Mutations in a Nanobody Modelled Against Glutamate Racemase

The target was glutamate racemase from Campylobacterota: MKVGVFDSGLGGLTVLKSILKVLKNAEIFYIADTAYAPYGEKDSALILKRCEDITNYLLKEYKIDALIVACNTATSAAIKHLRDNFSSLIVIGTEPGIKPAILNTKSSNIGILATPSTLKSDKYQLLVNELSSIKKVNLFEQACPGLAMQIEKGEINTLTTYKMLEEWLIPMKEANVDTIVLGCTHYPLISQTIKKIMGEDITLIQTGDAIAKRLLSLSEEKGHKNIGDLKVTVLHTGLINLDMIENILENKNIEVRKCEI

The starting binder was a nanobody of 122 residues: QVQLQESGGGLVQPGGSLTLSCAASGYIFSLRAMGWFRQAPGKENEGVAAISKRGIVTTYADSVKGRFTISRDNAKDTVYLRMNSLKPEDTAIYYCASVTSYSGTEFEPDYWGQGTQVTVSS

Here is the predicted structure of the unmutated complex.
Amino acid sequence: MKVGVFDSGLGGLTVLKSILKVLKNAEIFYIADTAYAPYGEKDSALILKRCEDITNYLLKEYKIDALIVACNTATSAAIKHLRDNFSSLIVIGTEPGIKPAILNTKSSNIGILATPSTLKSDKYQLLVNELSSIKKVNLFEQACPGLAMQIEKGEINTLTTYKMLEEWLIPMKEANVDTIVLGCTHYPLISQTIKKIMGEDITLIQTGDAIAKRLLSLSEEKGHKNIGDLKVTVLHTGLINLDMIENILENKNIEVRKCEI
Amino acid sequence: QVQLQESGGGLVQPGGSLTLSCAASGYIFSLRAMGWFRQAPGKENEGVAAISKRGIVTTYADSVKGRFTISRDNAKDTVYLRMNSLKPEDTAIYYCASVTSYSGTEFEPDYWGQGTQVTVSS
């Protein structure tokens, strides 16, 4: 099975990491669209065009069977369009894990960290409206402008990143938020800083594991055995940080290549 | 004071091999990615290869892929470039660098050395 995975940058590697835990037989082509990162602060029309161009590239160059949109912002902007325009391609998006958070919370107070574009999107608003009928909860939504770029630069443990998070998280701490949805595929990478501010008991919800399980299920439905070789190719359109790739994927020998899209 | 000292250059015939070394000091070597770039006469700088801090992630320019191998020894604070099957177009001054970002033939060196000459001629 040939699987395309893309994100605006290195954040989608958090989804890939979840996939590597469960999928043992596949060819995976990851694209970091770093020339256009971050997506969360760009116009939806630009993001849509990039998603379409990346999808065409993966189909033409690698003949992928499935596509994972490992970016909450790109999913919000483009998932419908991609499914409509590429109707024979299996397309899996990333959604904020609001449903797991509703099921987990004891305080009924849930924080949501997301990009400005994700919070403004129709897809996000429909999701919140649909899920709010399940259980009565208080949602503390926080747009995190600039956070994805801090993470892309590898500035995870800097005072600047800490101060950004502290300003956003203090109101949530004072409201006894016990569960935070990580609404961007970058945000799992700063989980330790979040816990330092909120306390070690905070539950952080990310959706990479759910995506990985769905991909494994689809692979098995198509008759693929989950035993064999796993090949990962990492591609990028702009500048990348090799040490961030190493930190996220750990003991995987990865060759990284530039591509033009 | 950061210092990067390249060595191992020289004159070699086409098809020959060289191994370049770069000794680093003045910073914590094991916490930084390293790269090699080169400048041929009358040409712009070209990124050749880069390696992550523990050596797990590598990248190569298309022109050298399969012929050149980047490696590092963090116990010796040294990065290497093994160059096989050398061609006249590989003639250049080769520089090692401490890098943060890499993009094909472009990268952002934080520090770089004075270079070592490699000449490939018949």

The site on the target comprised a loop from Gly238 to Asn241, a helix bearing Leu242, Asp243, Ile245, Glu246 and Asn247, and neighbouring strand residues including His236, Val256 and Lys258. The nanobody met it chiefly through its CDR2 and CDR3 loops. Residues are numbered sequentially along each chain, without an antibody numbering scheme.

All structures and binding effects described here were computed, and none was measured experimentally. Each design added one mutation to the working design, meaning the best obtained up to that point, and was compared with it.

1. Asparagine was introduced in place of Ser52, a CDR2 residue that lay against the target's Leu242 and Glu246 and hydrogen-bonded to the latter. The mutation reduced predicted binding and was set aside. Asn52 bonded to both Asp243 and Glu246, and the binder's Thr59 gained a bond to His236, but binder residues Ala33, Lys53 and Arg54 each lost a hydrogen bond to the helix. The larger side chain probably disturbed the seating of its neighbours.

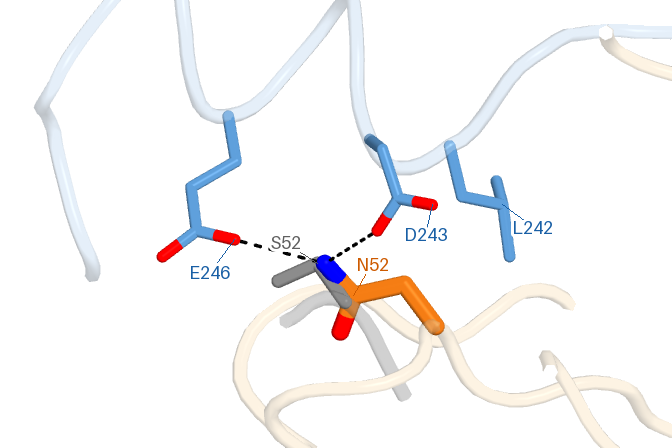
Asparagine in place of Ser52 near Leu242, Asp243 and Glu246, with the old side chain gray, the new one orange and target residues blue. Each close-up shows one of several predicted models, with close polar atoms joined by dashes; some don't hold up in repeat predictions, and the text doesn't count them.

2. The binder was changed by aspartate in place of Thr58, whose backbone hydrogen-bonded to that of the target's Ile254 and Val256. Severe impairment of predicted binding followed, and threonine was kept. The variant could not be placed reliably on the target. Threonine favours an extended backbone and aspartate much less so, which may have undermined the strand-like pairing.

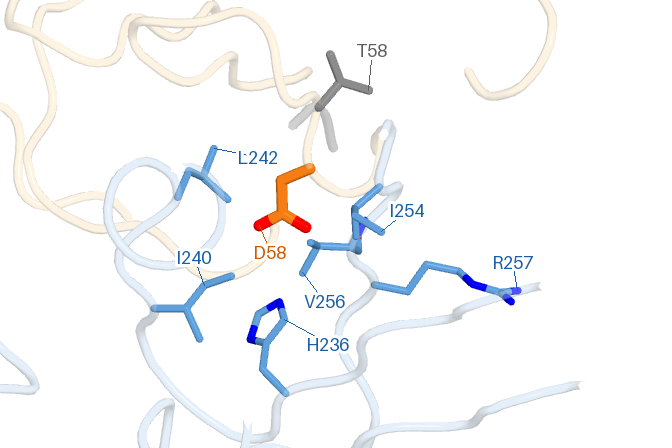
Aspartate in place of Thr58, laid onto the earlier design's pose, with target residues including Leu242, Ile254, Val256 and Arg257.

3. Glutamine was tried in place of Arg54, which lay along the target's Glu246 and held it by a salt bridge and a backbone hydrogen bond. With glutamine present, the modelled hold on the target loosened, so arginine stayed. Gln54 preserved the packing and the backbone bond but formed no salt bridge. Removing a positive charge beside an acidic stretch of the target was a plausible cause.

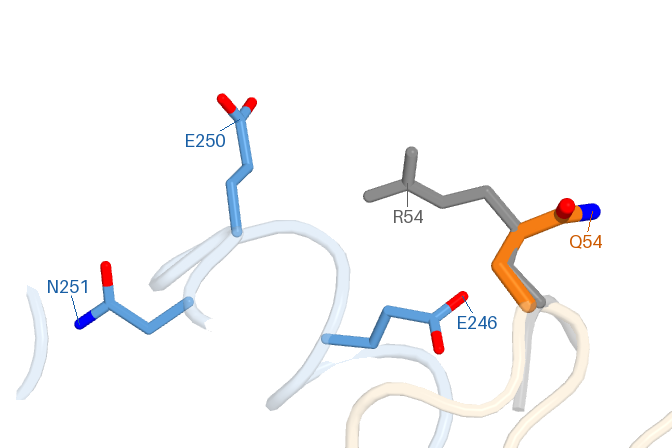
Glutamine in place of Arg54, with the target's Glu246, Glu250 and Asn251.

4. The next design carried arginine in place of Thr59, a CDR2 residue that touched the target's Leu242 and Val256 and hydrogen-bonded to the Val256 backbone. It was predicted to underperform the working design and was dropped. Arg59 reached His236 and still touched Val256, but both other contacts disappeared, as did the bond from the binder's Ser103 to Lys258. The compact threonine seemed better shaped to cover nonpolar surface while bonding to nearby backbone.

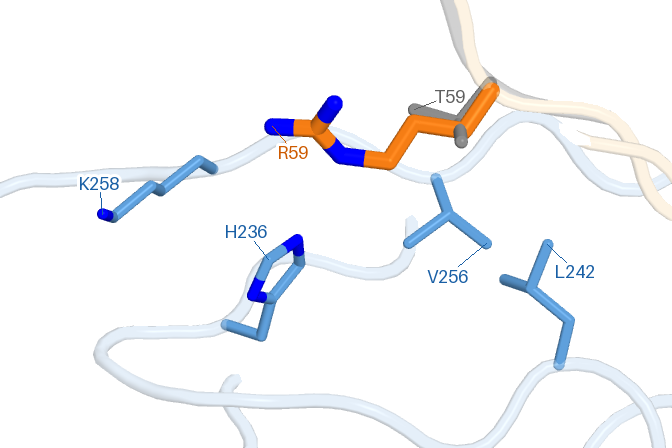
Arginine in place of Thr59, with the target's His236, Leu242, Val256 and Lys258.

5. In CDR1, tyrosine was put in place of Arg32, which only grazed the target's Asp243. Predicted binding was weaker afterwards, and arginine was retained. Tyr32 made equally marginal contact, so the contacts did not explain the result. A longer-range attraction between arginine and the acidic helix may have been lost.

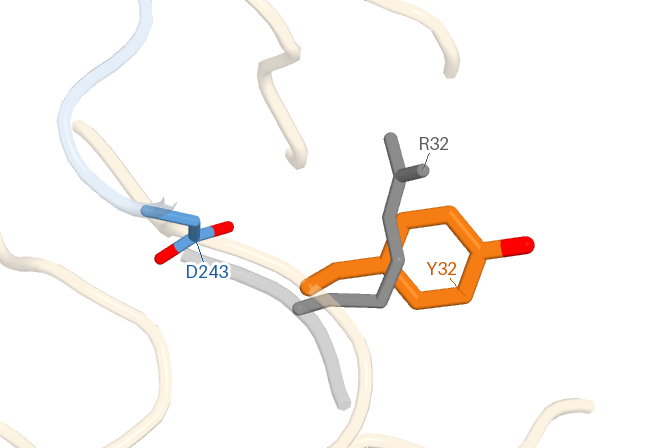
Tyrosine in place of Arg32, with the target's Asp243.

6. Glutamate was introduced in place of Ser103, a CDR3 residue that rested on the target's Leu239 and hydrogen-bonded to Lys258. This lowered predicted binding and was not pursued. Glu103 nevertheless touched Gly238, Leu239 and Lys258 and formed a salt bridge with the lysine. The cost of partly burying a carboxylate may have exceeded what the ion pair returned.

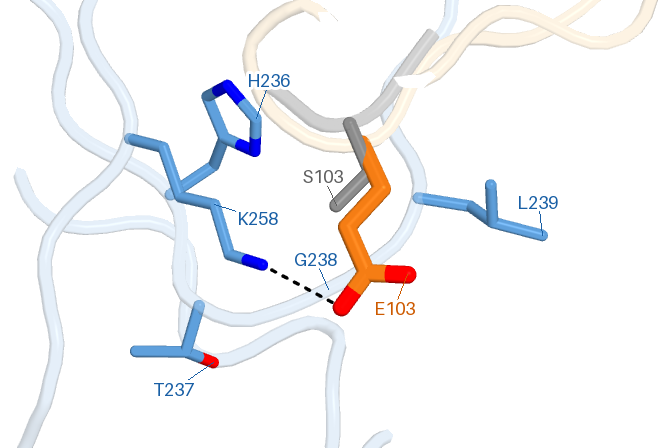
Glutamate in place of Ser103, with target residues including Gly238, Leu239 and Lys258.

7. Aspartate was placed at position 52, where serine touched the target's Leu242 and bonded to Glu246. What followed was a large loss of predicted binding, and the design was abandoned. No dependable binding arrangement emerged. Aspartate resembles asparagine in size but would bring a negative charge close to Asp243 and Glu246, so repulsion probably added to crowding.

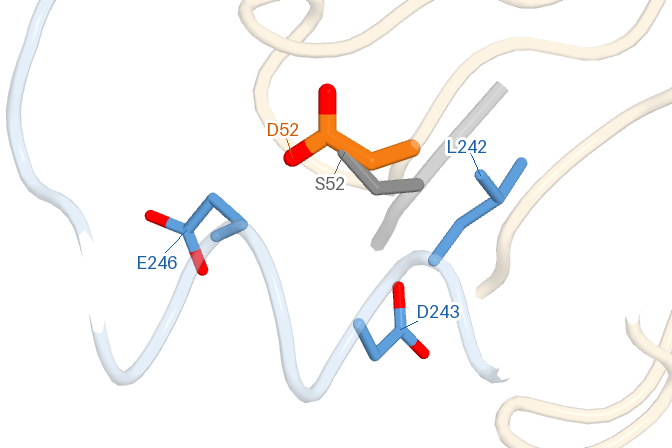
Aspartate in place of Ser52, with the target's Leu242, Asp243 and Glu246.

8. Valine was then tried in place of Ser52, removing the hydroxyl that bonded to the target's Glu246 beside Leu242. The modelled hold loosened drastically, and serine again remained. The position of this variant on the target was also uncertain. Valine is branched and its side chain cannot donate a hydrogen bond; together, the three replacements suggested a need for a small, uncharged donor.

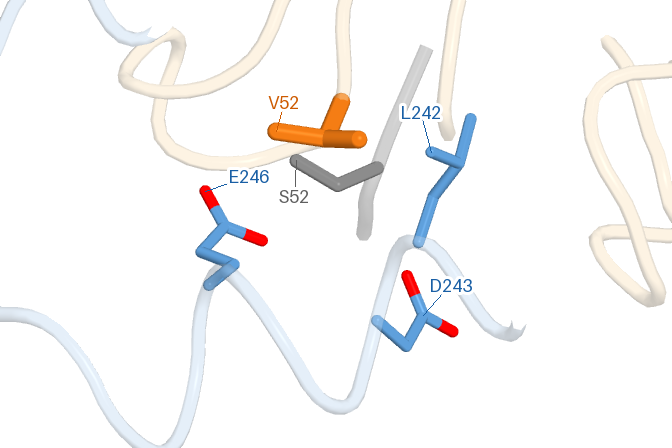
Valine in place of Ser52, with the target's Leu242, Asp243 and Glu246.

9. Glycine was put in place of Val57, the CDR2 residue nestled among the target's Leu242, Ile245, Glu246 and Ile254. This binder fell far short of the working design in predicted binding and was discarded. It yielded no trustworthy complex. Removing the side chain presumably emptied a largely hydrophobic hollow while making the loop more flexible.

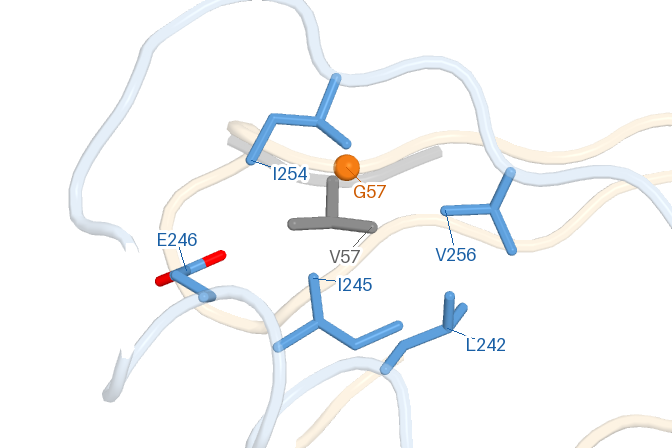
Glycine in place of Val57, with the target's Leu242, Ile245, Glu246, Ile254 and Val256.

10. Alanine was next used in place of Val57, against the same target residues. Predicted binding was weaker, though less drastically than with glycine, and valine was kept. Ala57 merely brushed the hollow, while the binder's Gly55 gained a backbone bond to Glu246 and its Ile56 met Ile254. The progression from valine through alanine to glycine suggested that nonpolar volume mattered here.

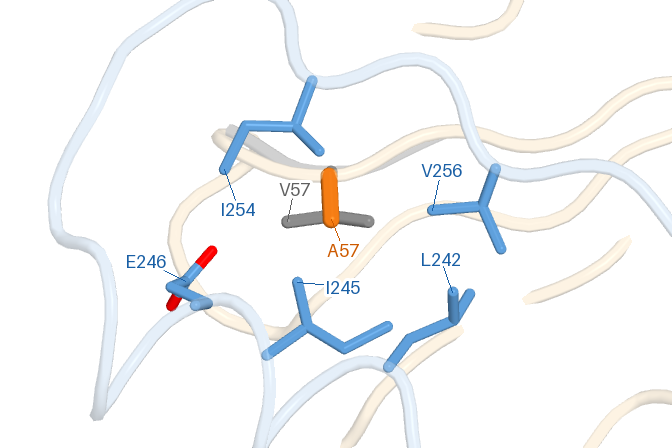
Alanine in place of Val57, with the target's Leu242, Ile245, Glu246, Ile254 and Val256.

11. Serine was introduced in place of Lys53, a CDR2 residue that lay against the target's Asp243, bonded to it through the backbone and also hydrogen-bonded to Asn247. The mutation boosted predicted binding and entered the working design. Ser53 gave up Asn247 but held Asp243 through both backbone and side chain, and the binder's Gly55 gained a backbone bond to Glu246. Elsewhere, binder residues Ala33, Ile56 and Val57 lost contacts with Asp243, Ile254 and Leu242, respectively. A short, well-placed hydroxyl apparently served better than a flexible lysine that had formed no salt bridge.

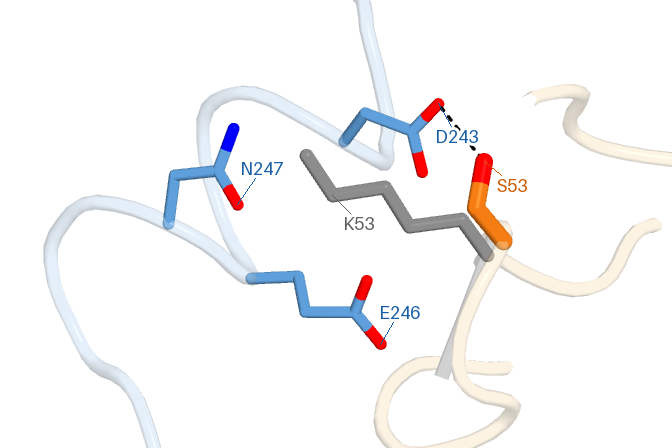
Serine in place of Lys53, with the target's Asp243, Glu246 and Asn247.

12. The binder, now carrying Ser53, received lysine in place of Arg54, which in this model formed salt bridges with the target's Glu246 and Glu250. There was essentially no net effect on predicted binding, and arginine remained. Lys54 kept the packing and backbone bond at Glu246 but neither salt bridge, while the binder's framework Lys65 came against Arg257. Set beside the glutamine result, this suggested that positive charge mattered more than a particular ion pair.

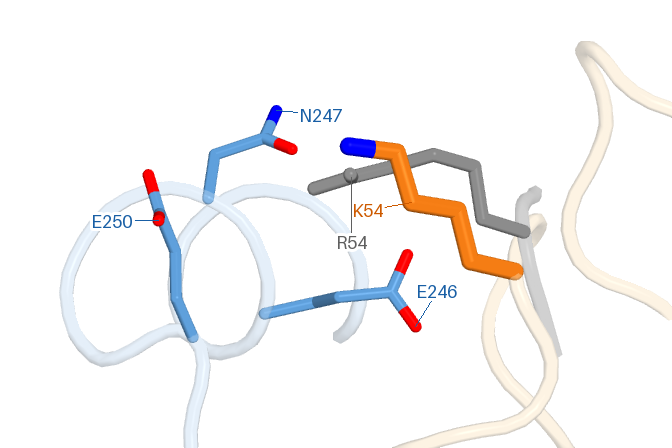
Lysine in place of Arg54, with the target's Glu246, Asn247 and Glu250.

13. Proline was tried in place of Ala50, a CDR2 residue in faint contact with the target's Leu242. With proline present, the predicted hold slackened, and the mutation was left out. Pro50 sat more fully against Leu242, and the binder's Arg54 and Ser103 gained hydrogen bonds to the Glu246 backbone and Lys258, but its Thr59 lost contact with Leu242. Proline may have strained the binder's backbone while only replacing one contact to the leucine with another.

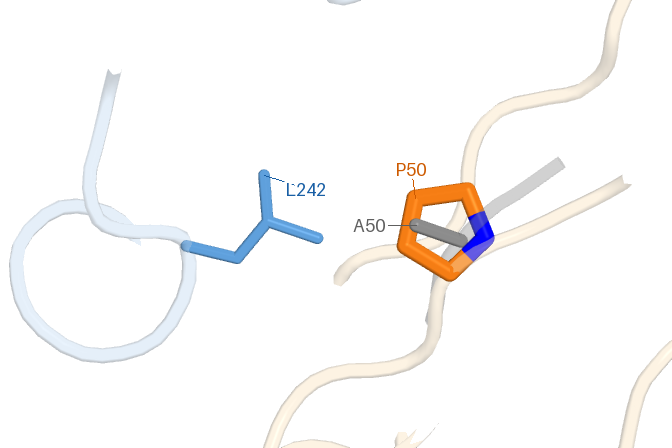
Proline in place of Ala50, with the target's Leu242.

14. In CDR3, leucine was put in place of Ser101, which rested against the target's Leu239. This binder was predicted to outbind the working design and succeeded it. Leu101 touched Asn241 as well as Leu239, and the binder's Ile56 gained contact with Asn251. The larger nonpolar side chain probably covered more of the target loop and shielded Leu239 from water.

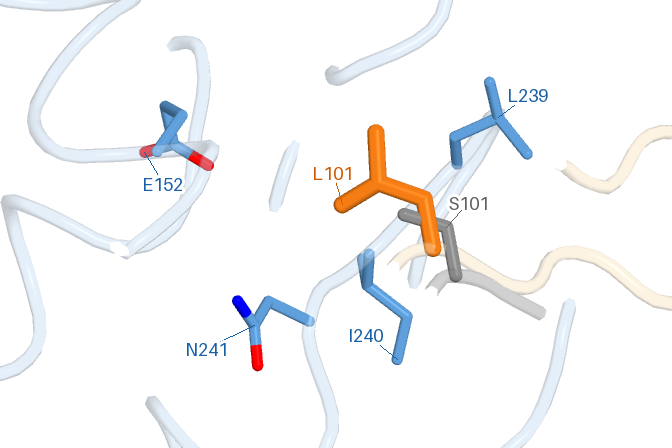
Leucine in place of Ser101, with the target's Glu152, Leu239, Ile240 and Asn241.

15. Lysine in place of Arg54 was examined again with Ser53 and Leu101 present, where the arginine's only salt bridge was to the target's Glu246. Predicted binding was about the same, and the working design stood. Lys54 again lost the bridge while retaining the packing and backbone bond, supporting the inference that either basic residue would serve.

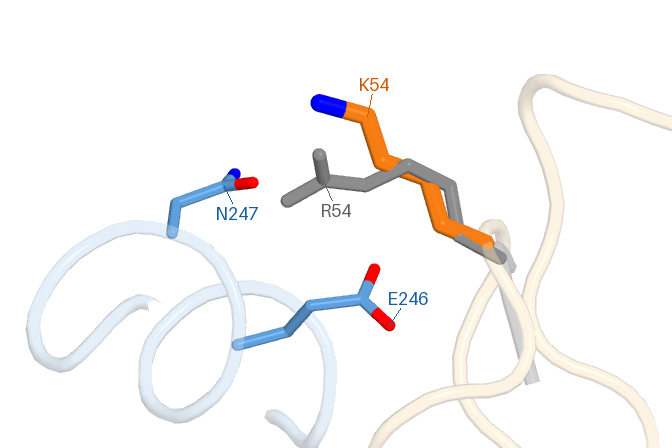
Lysine in place of Arg54, with the target's Glu246 and Asn247.

16. Proline was introduced in place of Gly104, a CDR3 residue with no consistent target contact. It increased predicted binding and was adopted. Pro104 lay against the target's Lys258, although the binder's Ile56 and Ser103 lost contact with Asn251 and Gly238, respectively. The ring offered a nonpolar surface to the lysine and may also have stiffened the loop in a suitable conformation.

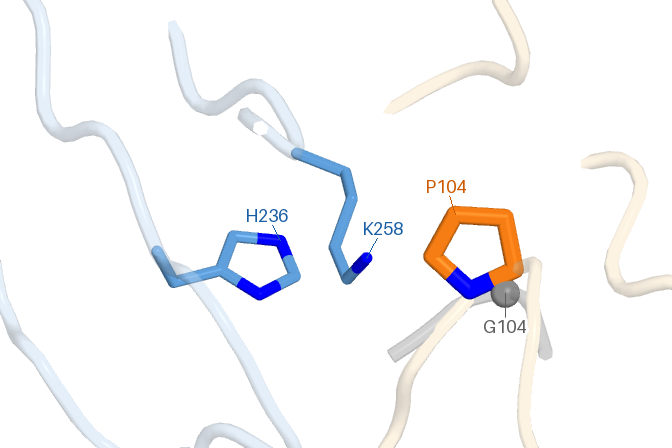
Proline in place of Gly104, with the target's His236 and Lys258.

The best design overall combined Ser53, Leu101 and Pro104. It was predicted to bind far better than the starting nanobody, and its interface was modelled with confidence.

Its sequence was: QVQLQESGGGLVQPGGSLTLSCAASGYIFSLRAMGWFRQAPGKENEGVAAISSRGIVTTYADSVKGRFTISRDNAKDTVYLRMNSLKPEDTAIYYCASVTLYSPTEFEPDYWGQGTQVTVSS

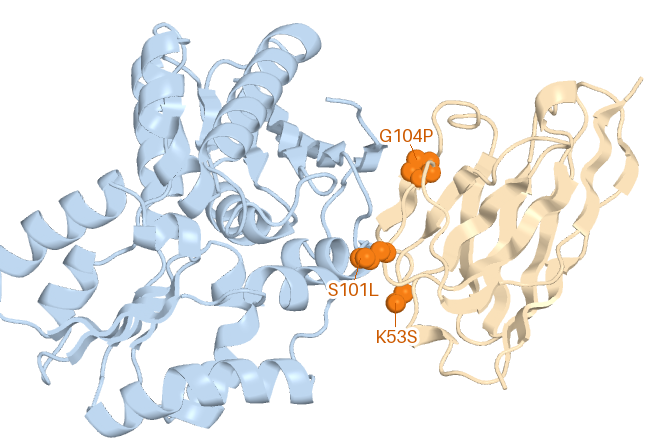
The final complex, with the target pale blue, the binder pale orange and side chains that differ from the start as orange spheres.

Against the target's acidic helix, the predictions favoured small hydroxyl side chains at binder positions 52 and 53, bonding to Glu246 and Asp243, and a basic residue at 54. They favoured valine at 57 against Ile245, threonine at 58, and threonine at 59 against Leu242 and Val256. In CDR3, they favoured leucine at 101 over the target's Leu239 and Asn241, serine at 103, and proline at 104 beside Lys258, while the backbone of the binder's Tyr102 paired with that of Ile240.

The changes to avoid, on these predictions, were added bulk at binder position 52, acidic residues at 52, 58 or 103, a smaller side chain at 57, arginine at 59, proline at 50, and neutral replacements such as tyrosine at 32 or glutamine at 54. An extra hydrogen bond or salt bridge did not by itself ensure better predicted binding, which appeared to depend more on how well each side chain fitted its surroundings.